User: The target is a Bacteroidota protein of the polyketide cyclase / dehydrase and lipid transport family, possibly just one domain of it.

Target sequence: MAKPLEIVSKITKNNCMDSQLYAFVSDFRNFAAMVPEEHRDKAQFSEHSVTIQVMQSIQVSLQIIEEEPYKLIKLGSEQSKEFCIWIQLKQVAPYDTRIRITLHAEIPMMAKMFAKGKLQTFVDGFADALAQIPVYAFQGNNLN

Starting minibinder: MSIKKLRIMMMKSLMDLLEIMVIVIDYNENGLSDEEVGEIVKEVSAAMNPIIEELEEEEEEEEQ

Folding the sequences together gives this model.
């Protein structure tokens, strides 16, 4: 009986082109480097999805379910049809791409206040993290 | 320095997300009490905090 929550992040900025940031976030294998190597077996990344084993019997997955090149990626979850995340990009000048994260979730009434705070921290933190991706990570052969 | 800090930021964000997604998933299947919500938060935190602490230690030390 809960109504879906909508949580919207602050707007952040990366000093890149929208095509660069879009290419990064539209291939989830780019996020694999964020997980320390000794823990990577807990997550499986593919171009369009990630699956994480959280507890003995619970998996969490996110999939790219909609894309608008350079502007928008929509994530969904097989485990909850009401759970969606949008990554919105808007280039406002050369090397100035603005970022906003929007999240929808159906949350049990009893957990709603706790969940709002955690989800707000998540969307703001994720927007901050995307703003901090360095230029060399946008090159396809990343390497050092 | 910045890639290690980015990893810490991403792992902290992932922890927040996972706490809520597990609650959402378990609620959709079973319903939840206040005690069950609290237990989920503790278990996700117990899994994620060691990873975050290792990354924070590595950033501070910068050893090979």
């Amino acid at each position: 009986m809960a109504k879906p929550l909508e949580i919207v992040s602050k707007i952040t900025k990366n000093n890149c082109m929208d095509s660069q940031l879009y290419a990064f976030v539209s291939d989830f294998r780019n996020f694999a480097a964020m997980v320390p190597e000794e823990h990577r077996d807990k997550a499986q990344f593919s171009e369009h999805s990630v699956t994480i084993q959280v507890m003995q019997s619970i998996q969490v997955s996110l999939q790219i379910i909609e894309e608008e090149p350079y502007k928008l990626i929509k994530l969904g979850s097989e485990q909850s049809k009401e759970f969606c995340i949008w990554i919105q990009l808007k280039q406002v000048a050369p090397y100035d791409t603005r970022i906003r994260i929007t999240l929808h979730a159906e949350i049990p009434m009893m957990a709603k206040m706790f969940a709002k705070g955690k989800l707000q921290t998540f969307v703001d933190g994720f927007a901050d993290a995307l703003a901090q991706i360095p230029v060399y990570a946008f090159q396809g052969n990343n390497l050092n | 320095m910045s890639i290690k800090k980015l990893r810490i930021m991403m792992m902290k964000s992932l922890m927040d997300l996972l706490e809520i997604m597990v609650i959402v998933i378990d609620y959709n299947e079973n319903g939840l009490s206040d005690e069950e919500v609290g237990e989920i938060v503790k278990e996700v935190s117990a899994a994620m905090n060691p990873i975050i602490e290792e990354l924070e230690e590595e950033e501070e030390e910068e050893e090979q």

All structures and changes in binding discussed here are predicted, not measured.

With lysine in place of the binder's Leu14, is the variant predicted to be a poorer binder than the starting design?

Advisor: Yes, far poorer. Leu14, in the first helix, rests against the target's Ile52, whereas the lysine variant has no reliable bound position. Burying a charge against that hydrocarbon side chain is probably too costly. The starting design remains the incumbent.

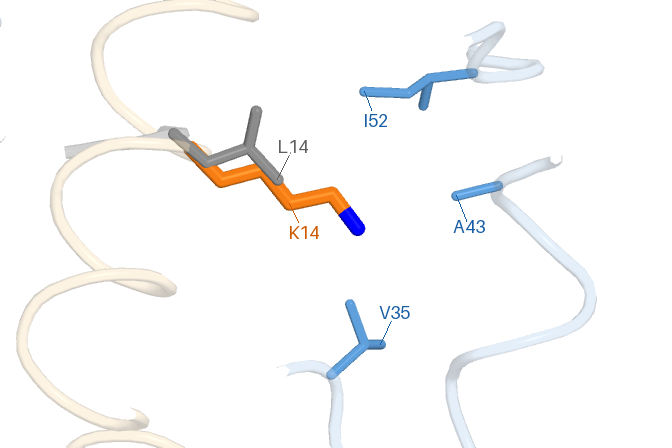
Lysine in place of Leu14, with the old side chain gray, the new one orange and the target's Val35, Ala43 and Ile52 blue. Throughout, dashed lines are the polar contacts of just the one model drawn; the text counts only contacts that most of the models share.

User: With leucine in place of Met21, is predicted binding tightened or loosened?

Advisor: Seemingly neither. Both side chains reach from the first helix to the target's Val60, Leu62 and Phe83, so this greasy patch appears to accept either. The incumbent keeps methionine.

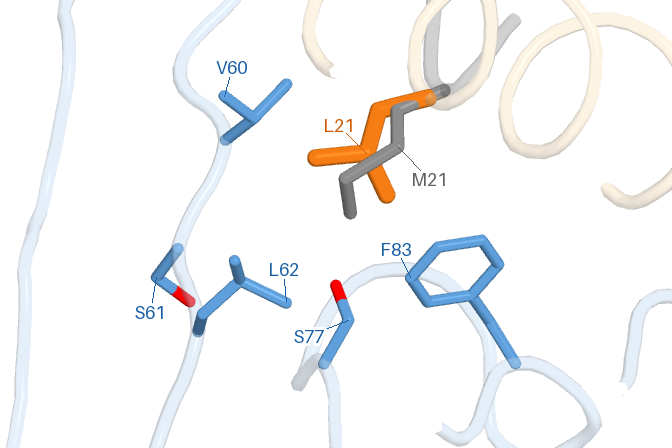
Leucine in place of Met21, near the target's Val60, Leu62 and Phe83.

User: What's the likely effect of lysine in place of Leu17?

Advisor: Likely a large loss in binding, so leucine stays. From the first helix it contacts the target's Phe83 and Phe122, while lysine leaves the binder's placement uncertain. Those rings presumably compensate poorly for the water a buried charge gives up.

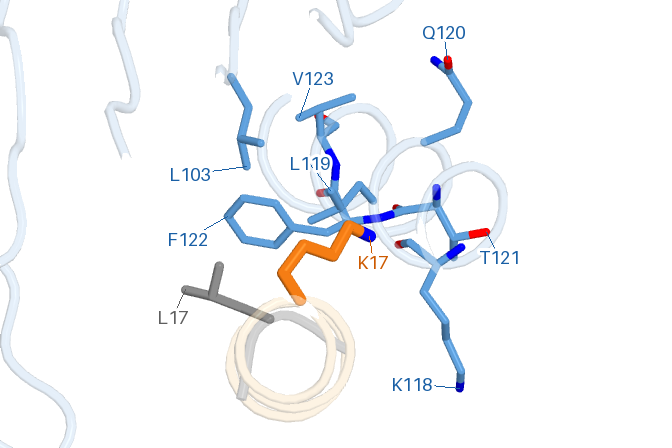
Lysine in place of Leu17, laid onto the earlier design's pose, near the target's Leu119, Phe122 and Val123.

User: Say whether alanine in place of Ile51 is expected to hurt or help binding.

Advisor: It hurts, and is not kept. Ile51, in the binder's second helix, lies against the target's loop residues Pro36 and His39. With alanine, no dependable complex emerges, perhaps because a lone methyl group cannot cover those rings.

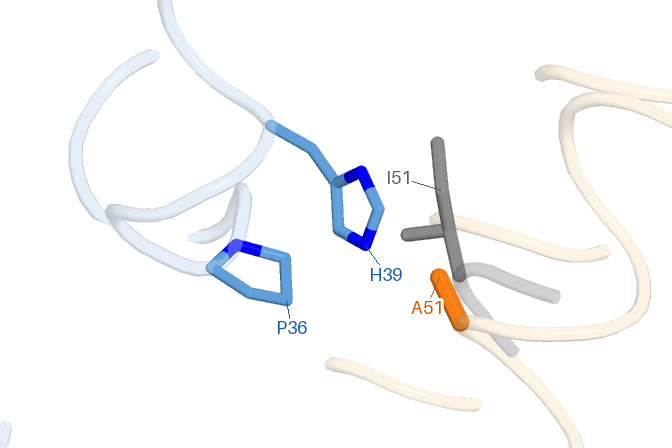
Alanine in place of Ile51, beside the target's Pro36 and His39.

User: Determine whether predicted binding rises with aspartate in place of Ile51.

Advisor: No, it falls steeply, and the binding arrangement is again uncertain. Aspartate removes nonpolar bulk and also brings a charge to the target's Pro36 and His39, which may be why it costs more than alanine. Isoleucine stays.

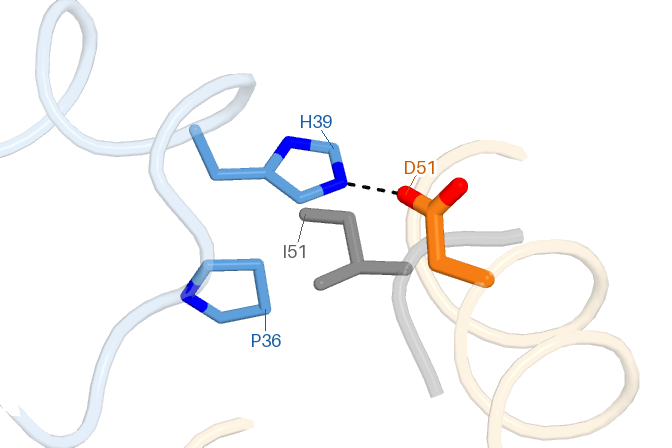
Aspartate in place of Ile51, beside the target's Pro36 and His39.

User: Does valine in place of Leu18 make a poorer binder than the incumbent in the predictions?

Advisor: No, a better one, and it becomes the incumbent. Leu18, in the first helix, presses on the target's Ile52, Val54 and Val60, while valine only grazes the first two. Meanwhile, the binder's Leu17 gains the target's Leu62, though its Leu14 loses Ile52. The shorter side chain may let the helix settle differently, but the contacts give no clear explanation.

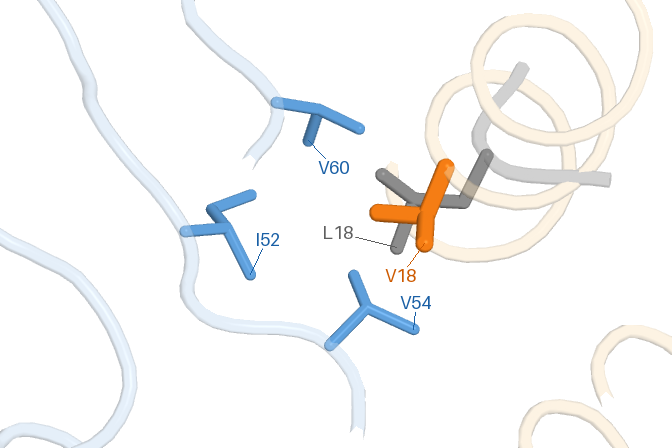
Valine in place of Leu18, near the target's Ile52, Val54 and Val60.

User: Does serine in place of Leu17 tighten or loosen the modelled binding?

Advisor: It loosens it greatly, by the look of it. Leucine now touches the target's Leu62, Phe83 and Phe122, and the serine variant has no convincing fit. Small and polar, serine would probably leave that hydrophobic pocket unfilled. The incumbent stands.

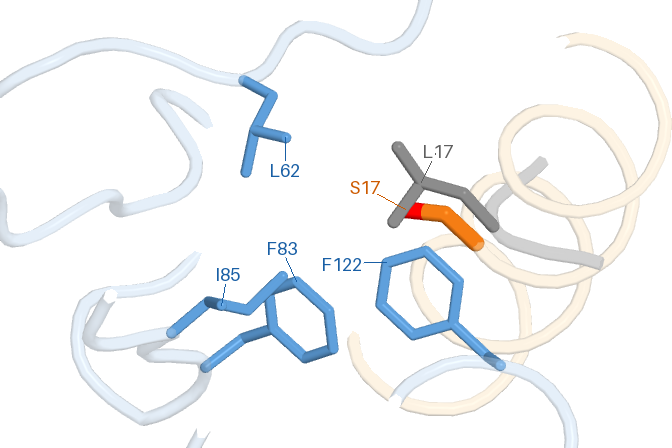
Serine in place of Leu17, among the target's Leu62, Phe83, Ile85 and Phe122.

User: What is glutamine in place of Arg7 likely to do?

Advisor: Likely a gain in binding, and this round supplies the new incumbent. Arg7, early in the first helix, hydrogen-bonds to the backbone of the target's Ala33 and leans on Met34, but sits near the target's positively charged Arg40. Glutamine still leans on Met34 and bonds to that residue's backbone instead, so it plausibly keeps the useful contacts without the repulsion. Farther along, the binder's Asn28 gains a hydrogen bond to the backbone of the target's Glu106.

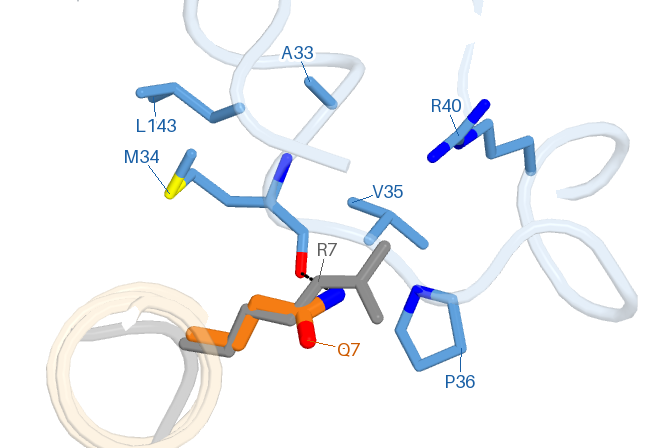
Glutamine in place of Arg7, near the target's Ala33, Met34 and Arg40.

User: Would glutamate in place of Met21 hurt or help, according to the predictions?

Advisor: It hurts badly and is dropped. Glutamate retains the target's Val60 and Phe83 and hydrogen-bonds to the backbone of Ser61, but loses Leu62. Since leucine is tolerated here, the likely problem is a charge in nonpolar surroundings, which the hydrogen bond cannot repay.

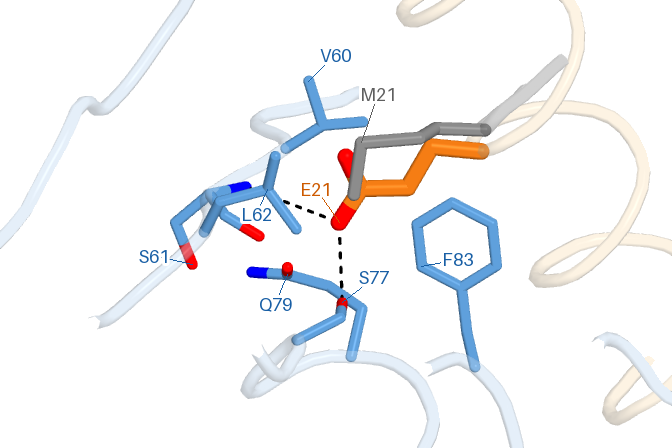
Glutamate in place of Met21, near the target's Val60, Ser61, Leu62 and Phe83.

User: Does computed binding rise with leucine in place of Val24?

Advisor: No, it falls, so valine stays. Both residues contact the target's Phe83 and Ile107 from the first helix. With leucine, however, the binder's Ile20 loses the target's Phe83 and Phe122 while gaining Ala115, suggesting that the extra bulk disturbs neighbouring packing.

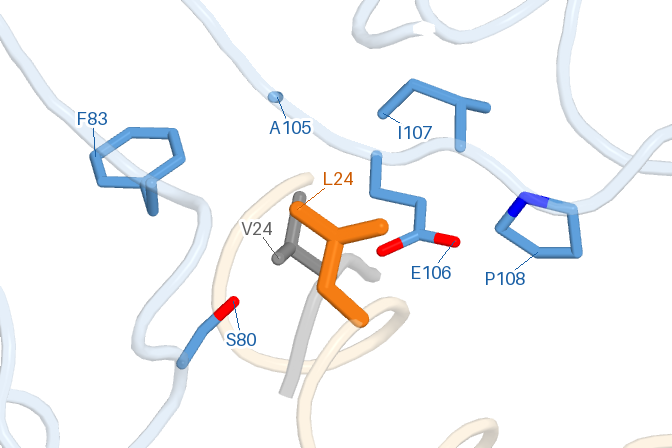
Leucine in place of Val24, near the target's Phe83 and Ile107.

User: With leucine in place of Ile3, should we expect a poorer binder than the incumbent?

Advisor: No, an equivalent one is predicted. Ile3, at the start of the first helix, touches the target's Leu143, whereas leucine just brushes Met34. This peripheral contact seems to matter little, and the incumbent is unchanged.

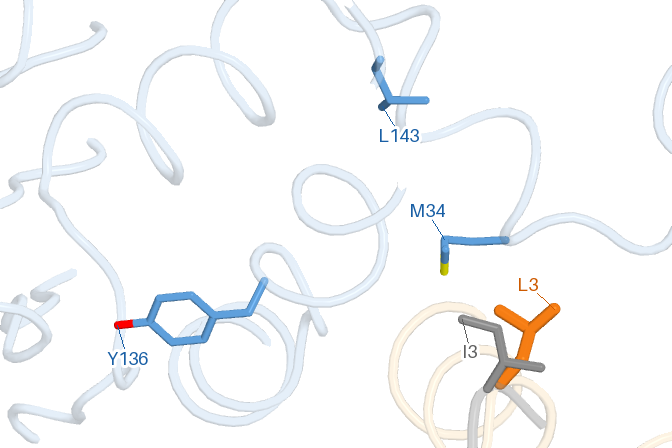
Leucine in place of Ile3, near the target's Met34, Tyr136 and Leu143.

User: With alanine in place of Leu6, is the modelled binding tighter or looser?

Advisor: Seemingly neither. Leu6, in the first helix, meets the target's Met34, Ala129, Gln132 and Ile133, and alanine keeps only the last two. The binder's Ile3 picks up the target's Met34 and Pro134, which may compensate. The replacement is not carried forward.

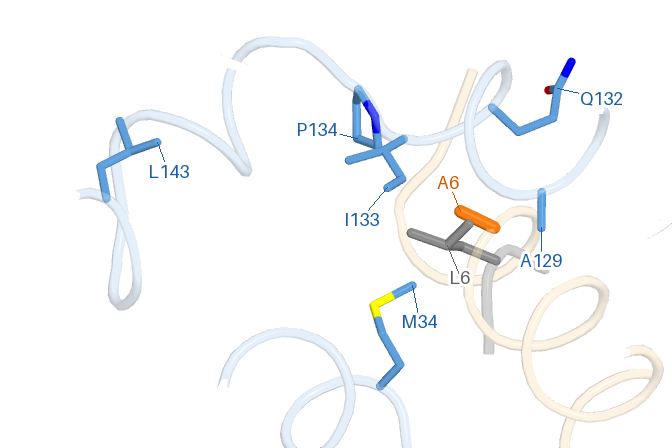
Alanine in place of Leu6, near the target's Met34, Ala129, Gln132 and Ile133.

User: What's the likely effect of glutamine in place of Leu17?

Advisor: Likely a severe loss in binding. Leucine's contacts with the target's Leu62, Phe83 and Phe122 give way to a complex that cannot be placed with confidence. Glutamine is uncharged and roughly leucine's size, so its polarity is the probable fault. Leucine remains.

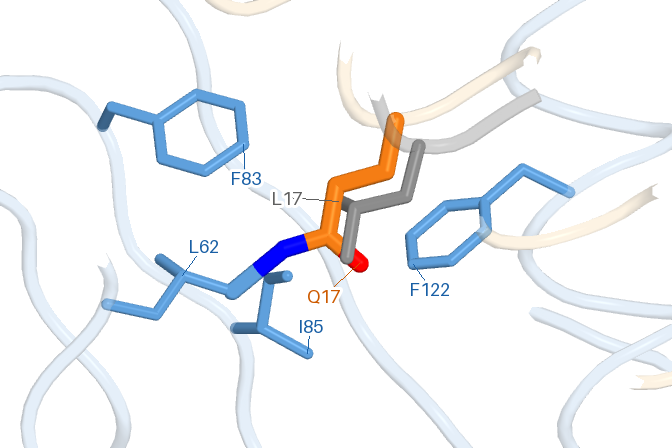
Glutamine in place of Leu17, among the target's Leu62, Phe83, Ile85 and Phe122.

User: Say whether threonine in place of Ser13 hurts or helps predicted binding.

Advisor: It hurts. Ser13, in the first helix, sits against the target's Phe122 and hydrogen-bonds to the backbone of Phe126. Threonine touches both residues but loses the bond, possibly because its added methyl group forces the hydroxyl out of position. The incumbent keeps serine.

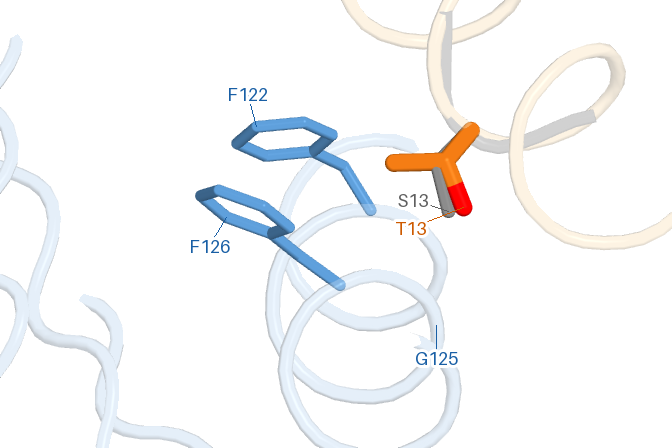
Threonine in place of Ser13, beside the target's Phe122, Gly125 and Phe126.

User: Determine whether binding is expected to rise with phenylalanine in place of Leu17.

Advisor: No, it falls sharply, and the incumbent holds. The ring reaches the same target residues, Leu62, Phe83 and Phe122, but the binder's Ile20 and Val24 both lose Phe83, which suggests crowding. Taken with lysine, serine and glutamine, this implies that the pocket selects for shape as well as hydrophobicity.

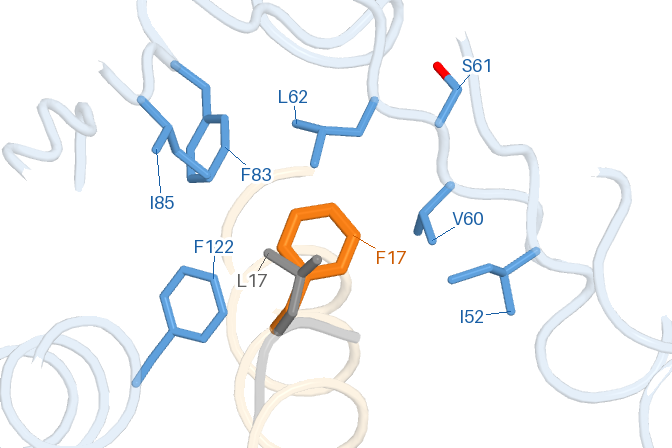
Phenylalanine in place of Leu17, among the target's Leu62, Phe83, Ile85 and Phe122.

User: Is the variant with arginine in place of Glu29 computed to be a poorer binder than the incumbent?

Advisor: No, about equivalent, and it is not adopted. Glu29, late in the first helix, rests on the target's Gln79, which arginine hardly reaches. Neither forms a salt bridge with the target, which may explain why reversing the charge matters so little.

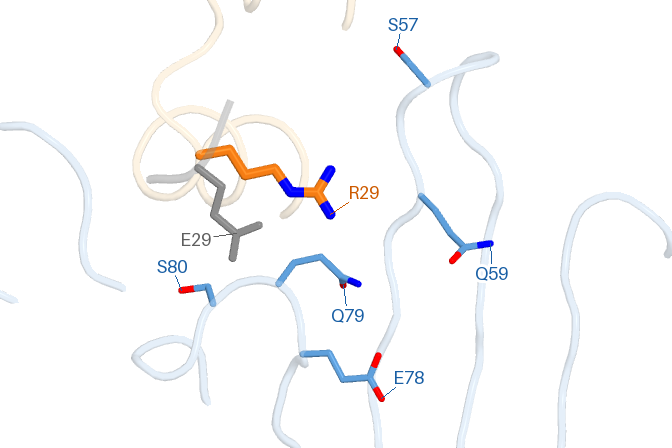
Arginine in place of Glu29, near the target's Glu78, Gln79 and Ser80.

User: With leucine in place of Asp34, is predicted binding tightened or loosened?

Advisor: Tightened, by the look of it, making this variant the incumbent. Asp34, in the binder's second helix, has no lasting contact with the target. Leucine settles onto the target's Met110, Ala111 and Phe114, and the binder's Ile23 also gains Phe114. Covering this nonpolar helical surface, which aspartate suits poorly, probably accounts for the gain.

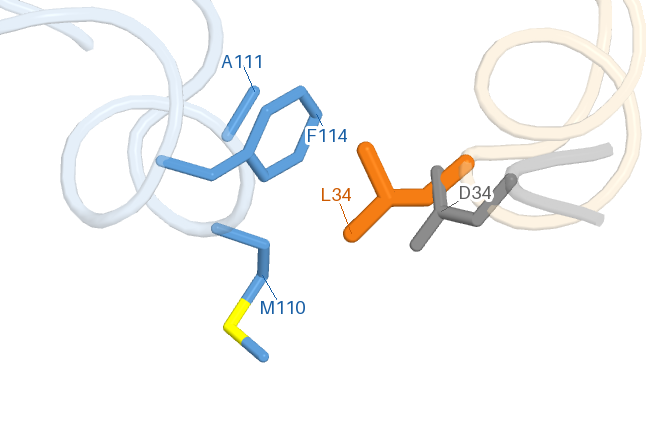
Leucine in place of Asp34, beside the target's Met110, Ala111 and Phe114.

User: Which design is best overall, and what does this target want from a binder?

Advisor: The best carries glutamine in place of Arg7, valine in place of Leu18 and leucine in place of Asp34. It is predicted to bind far better than the starting design, with a confidently modelled interface.

Final sequence: MSIKKLQIMMMKSLMDLVEIMVIVIDYNENGLSLEEVGEIVKEVSAAMNPIIEELEEEEEEEEQ

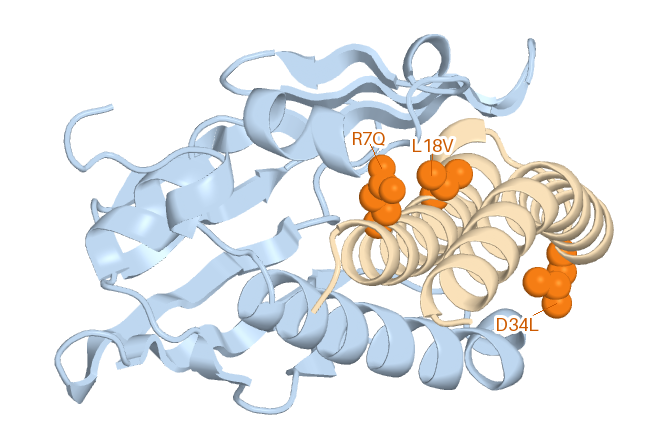
The final complex, with the target pale blue, the binder pale orange and the side chains that differ from the start as orange spheres.

The predictions favor a closely fitted hydrophobic face on the binder's first helix. Leu14 meets the target's Ile52, Leu17 fits among its Leu62, Phe83 and Phe122, and methionine or leucine at binder position 21 covers its Val60, Leu62 and Phe83. Valine is preferred to leucine at binder positions 18 and 24. On the second helix, they favor Leu34 against the target's Met110, Ala111 and Phe114, and Ile51 against its Pro36 and His39.

The favored polar residues include the binder's Ser13 and Gln7, both hydrogen-bonded to target backbone, the latter without bringing a positive charge near the target's Arg40. Binder positions 3, 6 and 29 tolerate the replacements tried.

The predictions argue against lysine at binder position 14, acidic residues at 21 or 51, shrinking 51 to alanine, extra bulk at 13 or 24, and polar or aromatic side chains at 17.